Researcher: The target is a DUF1653 domain-containing protein from an unclassified Variovorax, possibly a single domain of it: MLTAVPTYFRHTDGGIYALTCFGKHTEDASNVVVYRHVWPFEPDTWVRPASEWLSRFKHIPEAEVIKALKGDREAAQAAITAAKAKRRAAAASQ

The starting binder is a nanobody: EVQLVESGGGVVQPGGSLRLSCVASRITGPLPMMAWYRQTPGNQRDWLATILLSGTTDYADSVKGRFTVSRDNAKNTVYLQMNSLRPEDTALYYCRDYNSGYWGQGTLVTVSS

Folding the sequences together gives this model.
Amino acid sequence: MLTAVPTYFRHTDGGIYALTCFGKHTEDASNVVVYRHVWPFEPDTWVRPASEWLSRFKHIPEAEVIKALKGDREAAQAAITAAKAKRRAAAASQ
Amino acid sequence: EVQLVESGGGVVQPGGSLRLSCVASRITGPLPMMAWYRQTPGNQRDWLATILLSGTTDYADSVKGRFTVSRDNAKNTVYLQMNSLRPEDTALYYCRDYNSGYWGQGTLVTVSS
């Protein structure tokens, strides 16, 4: 019997996410990963190609998640919003 | 149901090397994301490395440069090559299939003079 402790990852922009499951894309049978936002924004469920996972996400221990949940949510939201804007501006210049 | 069996653990001197194997069976297709963890008594399992079906990898800072994860999809096997072993690497080593969440039984590595 396996205990269902979520596996957590931090996105390169700073948000914390948890894996939900894997699936196959109906059009080409490629692997997709289903994951959910944990912090600092509202929960939402996302899907992306599994092959992209490690370019965007790094494993983090549960202790890091617990520490983040005690932190300043608004400051983290502002930092992530700024990081996304910087990344998008850099992508547009290429 | 996925079944994972680790092997290759043993006793080795500091500075030595070991190669661990994790054989997956009872699978319906190649496993998209596999990882290695280790555990010392009284502690949670520590993540070490992840490998995707594509072969892309990532490592915990504590093992980067010393450990290499690889896979042989024809054999449904994931490997952990451990070099420059240190006493603090002594632990029970587990592989994990992230899709099912299942763990293997673990294989013991002891690094001691």

Where do they meet?

Modeller: Every structure and binding effect here is computed, not measured. Numbering is sequential along each chain, not by an antibody scheme. The target presents strand residues L19, F22, K58 and H59, helical W53 and L54, and T7 in a loop. The binder's CDR1 and CDR3 gather around target F22, its CDR2 covers L54, and its framework meets H59.

Researcher: What does the binder do with S100→E + Y102→P?

Modeller: Predicted binding is much weaker. Neither CDR3 residue had a steady contact. Now E100 packs on target V5 and makes a backbone hydrogen bond with it, while P102 grazes target T3. But the pose shifts: despite other new contacts, binder M33 leaves target W53 and binder R96 loses its bond to T7, which may outweigh the gains.

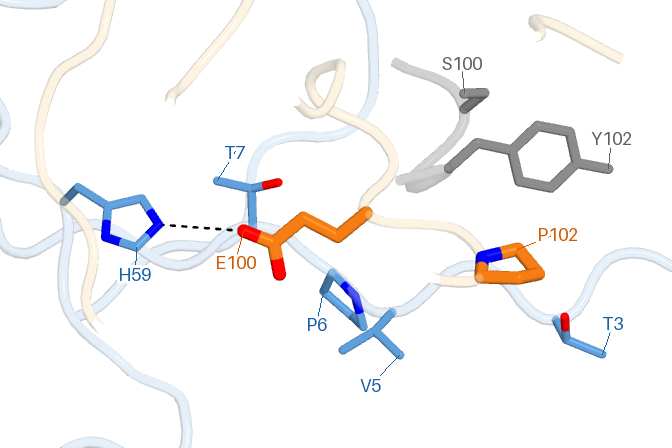
S100→E + Y102→P near target T3 and V5, with old side chains gray, new ones orange and target residues blue. Here and below, any dashes link polar atoms that lie close in one sampled model; a bond that most other predictions lack is treated as absent in the text.

Researcher: And R96→K + G101→D in CDR3?

Modeller: That mutant ranks far lower, with no reliable placement on the target. Binder R96 hydrogen-bonded to target T7, while G101 had no steady partner. Lysine keeps the charge with less reach, and aspartate restricts a flexible backbone; either could matter.

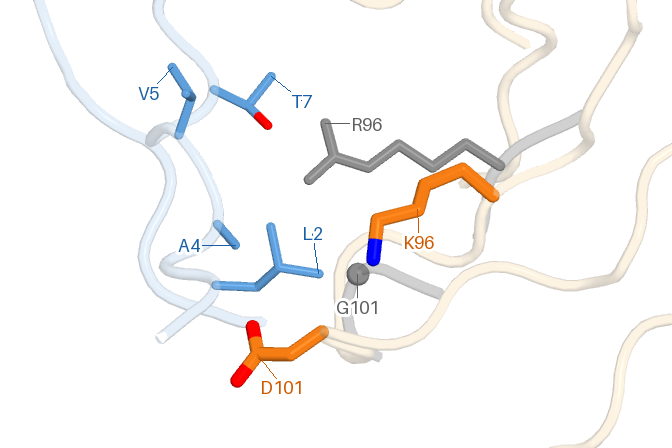
R96→K + G101→D beside target V5 and T7.

Researcher: How about D58→E + R96→T?

Modeller: Predicted affinity falls sharply, and the pose becomes uncertain. In CDR2, binder D58 packed on target L54 and formed a salt bridge with target K58. Glutamate moves that charge outward, while threonine is probably too short to bond to T7 as R96 did. Their effects cannot be separated.

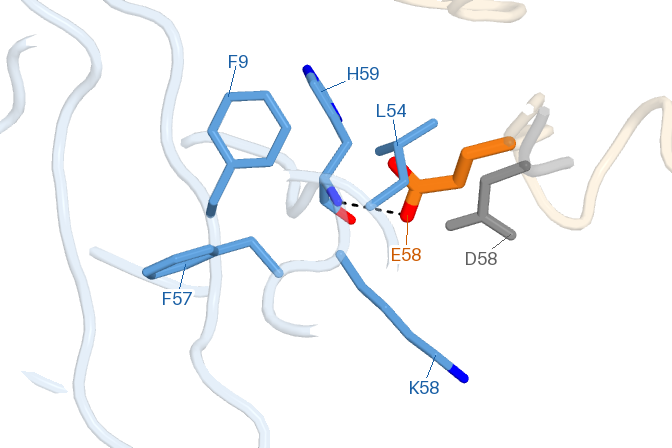
D58→E near target L54, K58 and H59.

Researcher: What happens with T50→K + Y102→T?

Modeller: The pair is predicted to destabilize the complex greatly, leaving no dependable pose. Binder T50, in CDR2, lay against target L54, and a long, charged lysine may fit poorly there. Binder Y102 had no steady contact, though it could support CDR3.

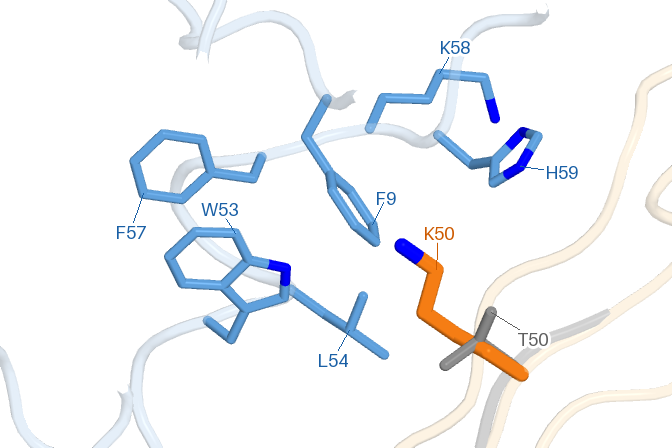
T50→K near target W53 and L54.

Researcher: Suppose we take D58→H + N99→W.

Modeller: Predicted binding is greatly reduced, without a convincing docked structure. Histidine removes the negative charge facing target K58. Binder N99 packed on target F22 and hydrogen-bonded to its backbone, and tryptophan may be too bulky for that spot.

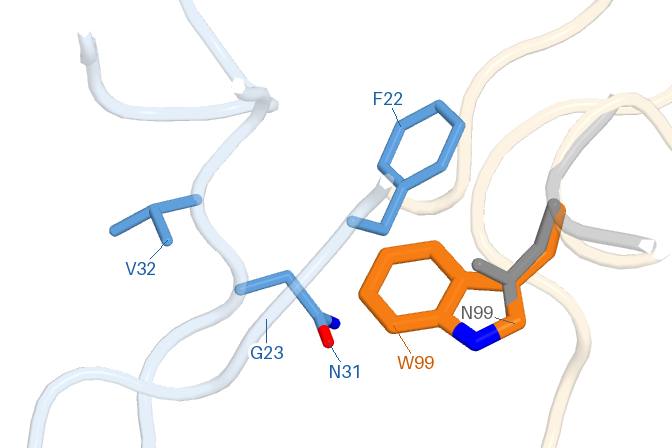
N99→W beside target F22 and N31.

Researcher: What about D58→E + Y59→N?

Modeller: It ranks lower. Binder E58 packs on target L54, K58 and H59 and bonds to the H59 backbone, but the salt bridge is gone. Binder Y59's backbone bond to target K58 also disappears, as does binder T50's contact with L54. Keeping the charge evidently need not keep the ion pair.

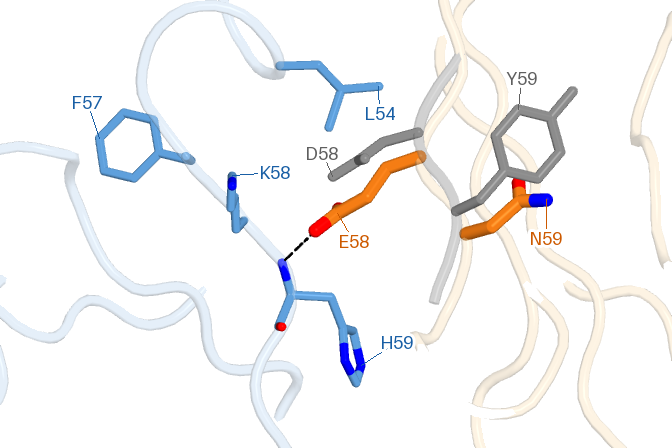
D58→E + Y59→N facing target L54, K58 and H59.

Researcher: And P32→Q + T50→Q?

Modeller: Predicted binding is far weaker, and no pose is trustworthy. Binder P32, in CDR1, rested on target F22, and binder T50 on L54. Both become longer and more polar. As with lysine, position 50 may lack room, though neither substitution there comes alone.

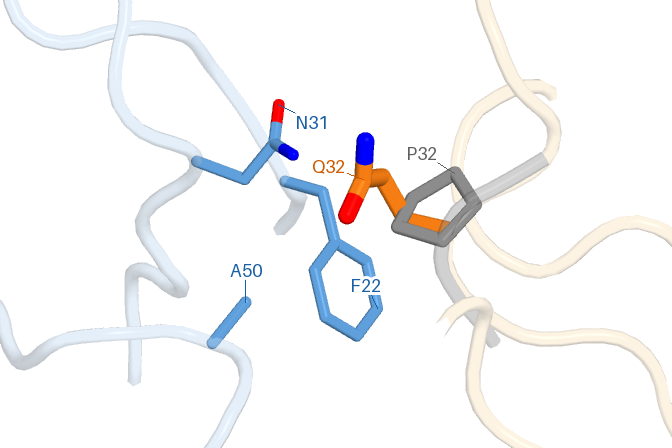
P32→Q near target F22 and N31.

Researcher: How does T56→S + N99→G fare?

Modeller: Predicted binding is improved, and this becomes the running best. Both side chains shrink: binder S56 only brushes target L54, where threonine packed, and G99 only brushes F22, without the asparagine's hydrogen bond. The contacts don't explain the gain; glycine might relieve strain in CDR3.

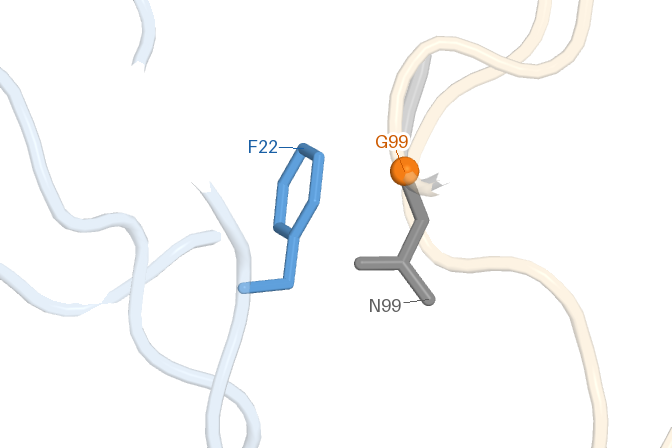
N99→G beside target F22.

Researcher: On that background, M33→Y + Y98→N?

Modeller: Predicted affinity drops steeply, with no settled pose. Binder M33, in CDR1, packed on target F22 and W53, and Y98, in CDR3, covered target T7, L19 and F22. A rigid ring may not fit where methionine could bend, while asparagine offers less surface than tyrosine.

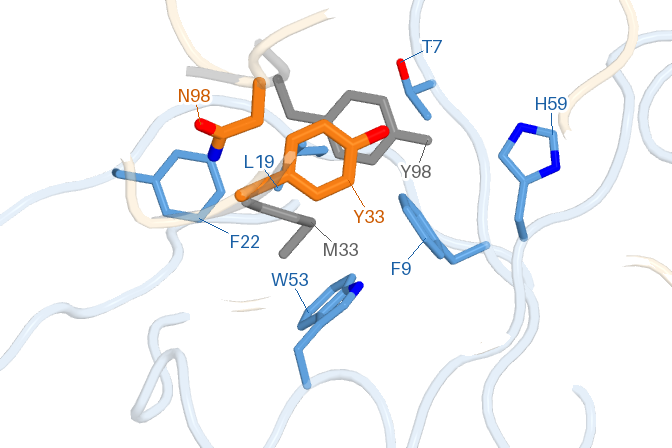
M33→Y + Y98→N near target T7, L19, F22 and W53.

Researcher: What about P32→V + R96→D?

Modeller: Predicted binding is essentially unchanged, so the running best stays. Binder V32 packs on target F22 and N31, as proline does in the running best. D96 loses the bond to T7, and binder L52 leaves target S51. Even with its charge reversed, position 96 does little net harm here, so arginine appears dispensable in this pairing.

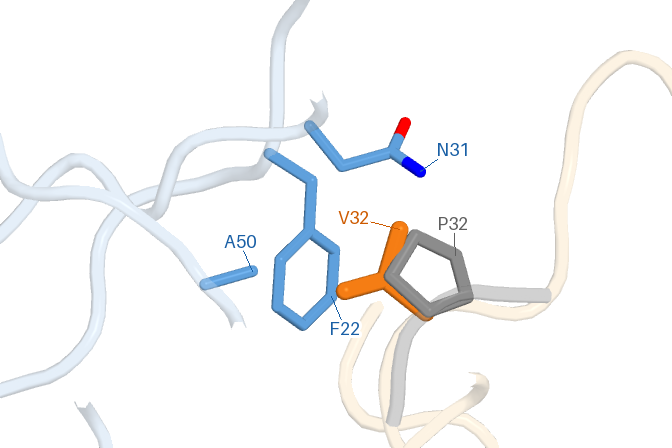
P32→V against target F22 and N31.

Researcher: And L52→M + Y98→Q?

Modeller: This mutant ranks higher and becomes the running best. In CDR2, binder L52 packed on target S51 and L54; M52 reaches A50, W53 and L54. Q98 touches target T7, L19 and F22 only lightly, while binder M33 gains target F9. Flexible methionine may follow the helix surface better, and removing the tyrosine ring may make room, but neither substitution is isolated.

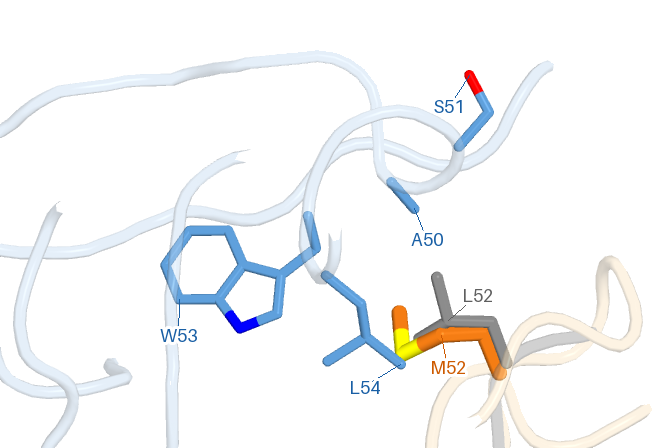
L52→M against target A50, W53 and L54.

Researcher: What follows from S56→R + D58→T?

Modeller: Predicted binding is much reduced. Both new residues pack on target L54, which serine only brushed, but the salt bridge to target K58 is lost. Binder M52 also leaves target A50 and W53, and binder T50 leaves L54. Removing an acid and adding a base near a target lysine is plausibly unfavorable.

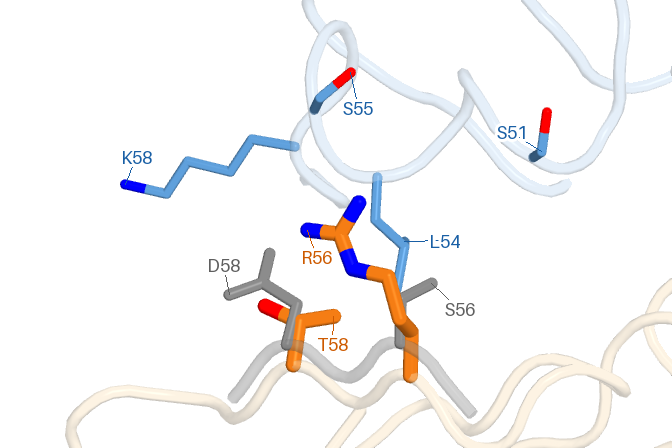
S56→R + D58→T near target L54 and K58.

Researcher: How about P32→H + G99→E?

Modeller: These are predicted to stabilize the complex, giving a new running best. Binder H32 keeps the contacts with target F22 and N31. Where glycine hardly touched, E99 packs on target C21 and F22 and hydrogen-bonds to the F22 backbone. Binder M33 gains target L19, W47 gains K58, and M52 trades A50 for F22, while binder T50 leaves L54. Fuller packing around F22 may explain the gain, though the credit belongs to the pair.

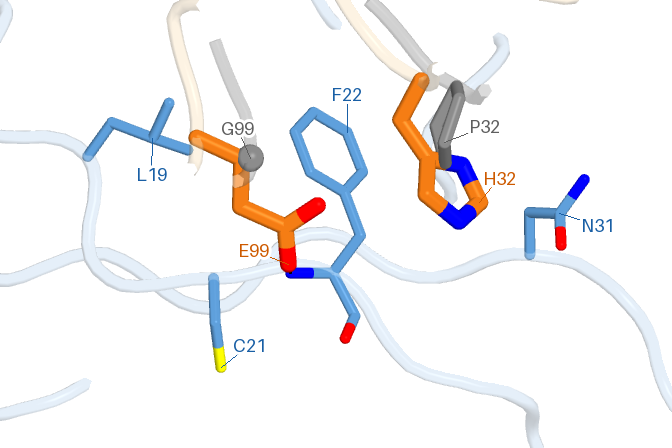
P32→H + G99→E around target C21, F22 and N31.

Researcher: And D58→L + Q98→M?

Modeller: Predicted binding is far weaker. In the running best, binder Q98 packs on target T7 and makes a backbone bond to it; M98 keeps both and adds target H59. Binder L58, however, cannot form the salt bridge and scarcely meets L54. Binder W47 and Y59 lose target K58 too, and H32 loses N31. The lost hold on K58 seems the likelier cause.

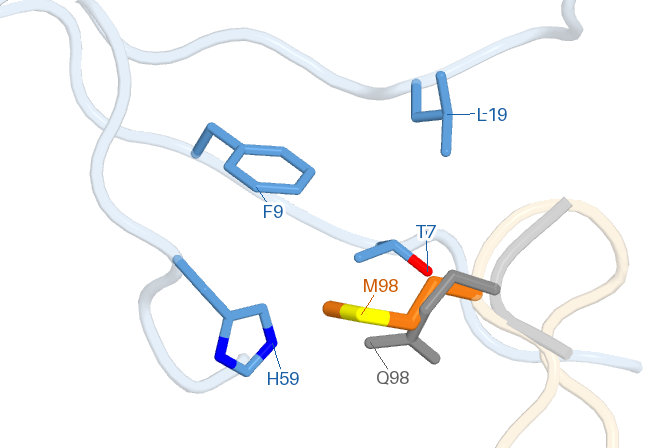
Q98→M near target T7 and H59.

Researcher: What does H32→V + R96→Q do?

Modeller: Predicted affinity falls. Binder V32 still packs on target F22 and N31, but Q96 lacks the bonds arginine makes here to target T7 and the V5 backbone. Binder W47 loses target K58 and M52 loses F22, despite regained helix contacts. Since R96→D was tolerated earlier, either arginine matters more on this background or histidine contributes something valine cannot.

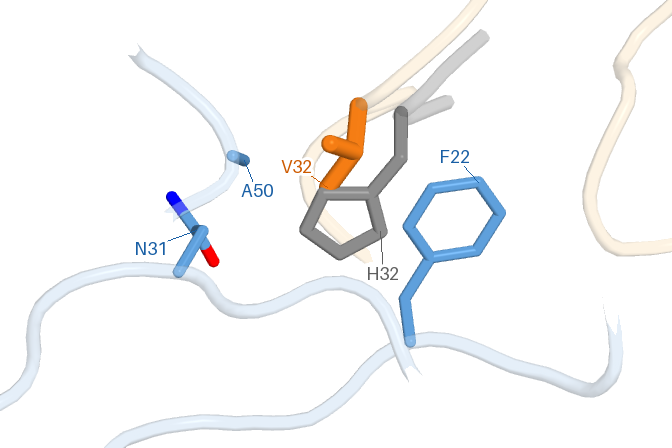
H32→V beside target F22 and N31.

Researcher: And M33→I + M52→W?

Modeller: It ranks far lower and has no credible pose. Binder M33 contacted target F9, L19, F22 and W53, while M52 contacted F22, W53 and L54. Branched isoleucine and bulky tryptophan remain hydrophobic but may not mold to this patch as methionines do.

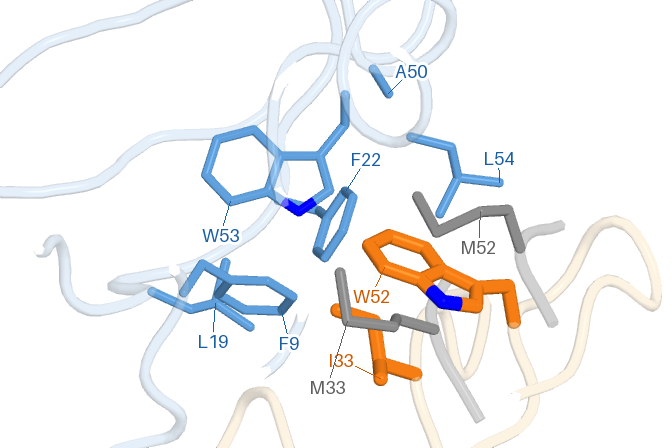
M33→I + M52→W near target F9, L19, F22, W53 and L54.

Researcher: Which design is best overall?

Modeller: The one carrying P32→H + L52→M + T56→S + Y98→Q + N99→E, the last by way of glycine. It ranks far higher than the start and has a confidently predicted interface: EVQLVESGGGVVQPGGSLRLSCVASRITGPLHMMAWYRQTPGNQRDWLATIMLSGSTDYADSVKGRFTVSRDNAKNTVYLQMNSLRPEDTALYYCRDQESGYWGQGTLVTVSS

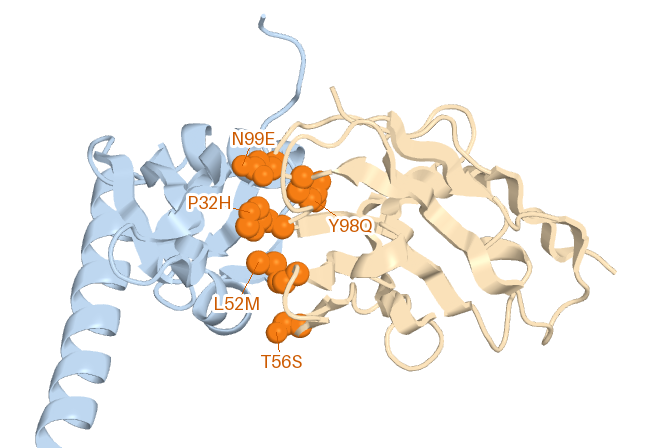
The final complex, with the target pale blue, the binder pale orange and side chains differing from the start as orange spheres.

Researcher: So what does this target want from a binder?

Modeller: The predictions favor flexible hydrophobic side chains, the methionines at binder 33 and 52, over target F9, L19, F22, W53 and L54. Binder H32 and E99 flank target F22, with the glutamate bonding to its backbone. They also favor aspartate at binder 58 for the salt bridge to target K58; every mutant replacing it ranks lower. Binder Y37, W47 and Y59 complete the hold on target K58 and H59, while R96 and Q98 engage target T7, with arginine's value apparently depending on context.

Small residues seem to suit binder 50 and 56. The predictions discourage long polar side chains at 50, rigid or branched ones at 33, and tryptophan at 52 or 99. Because all substitutions come in pairs, these preferences for single positions remain inferences.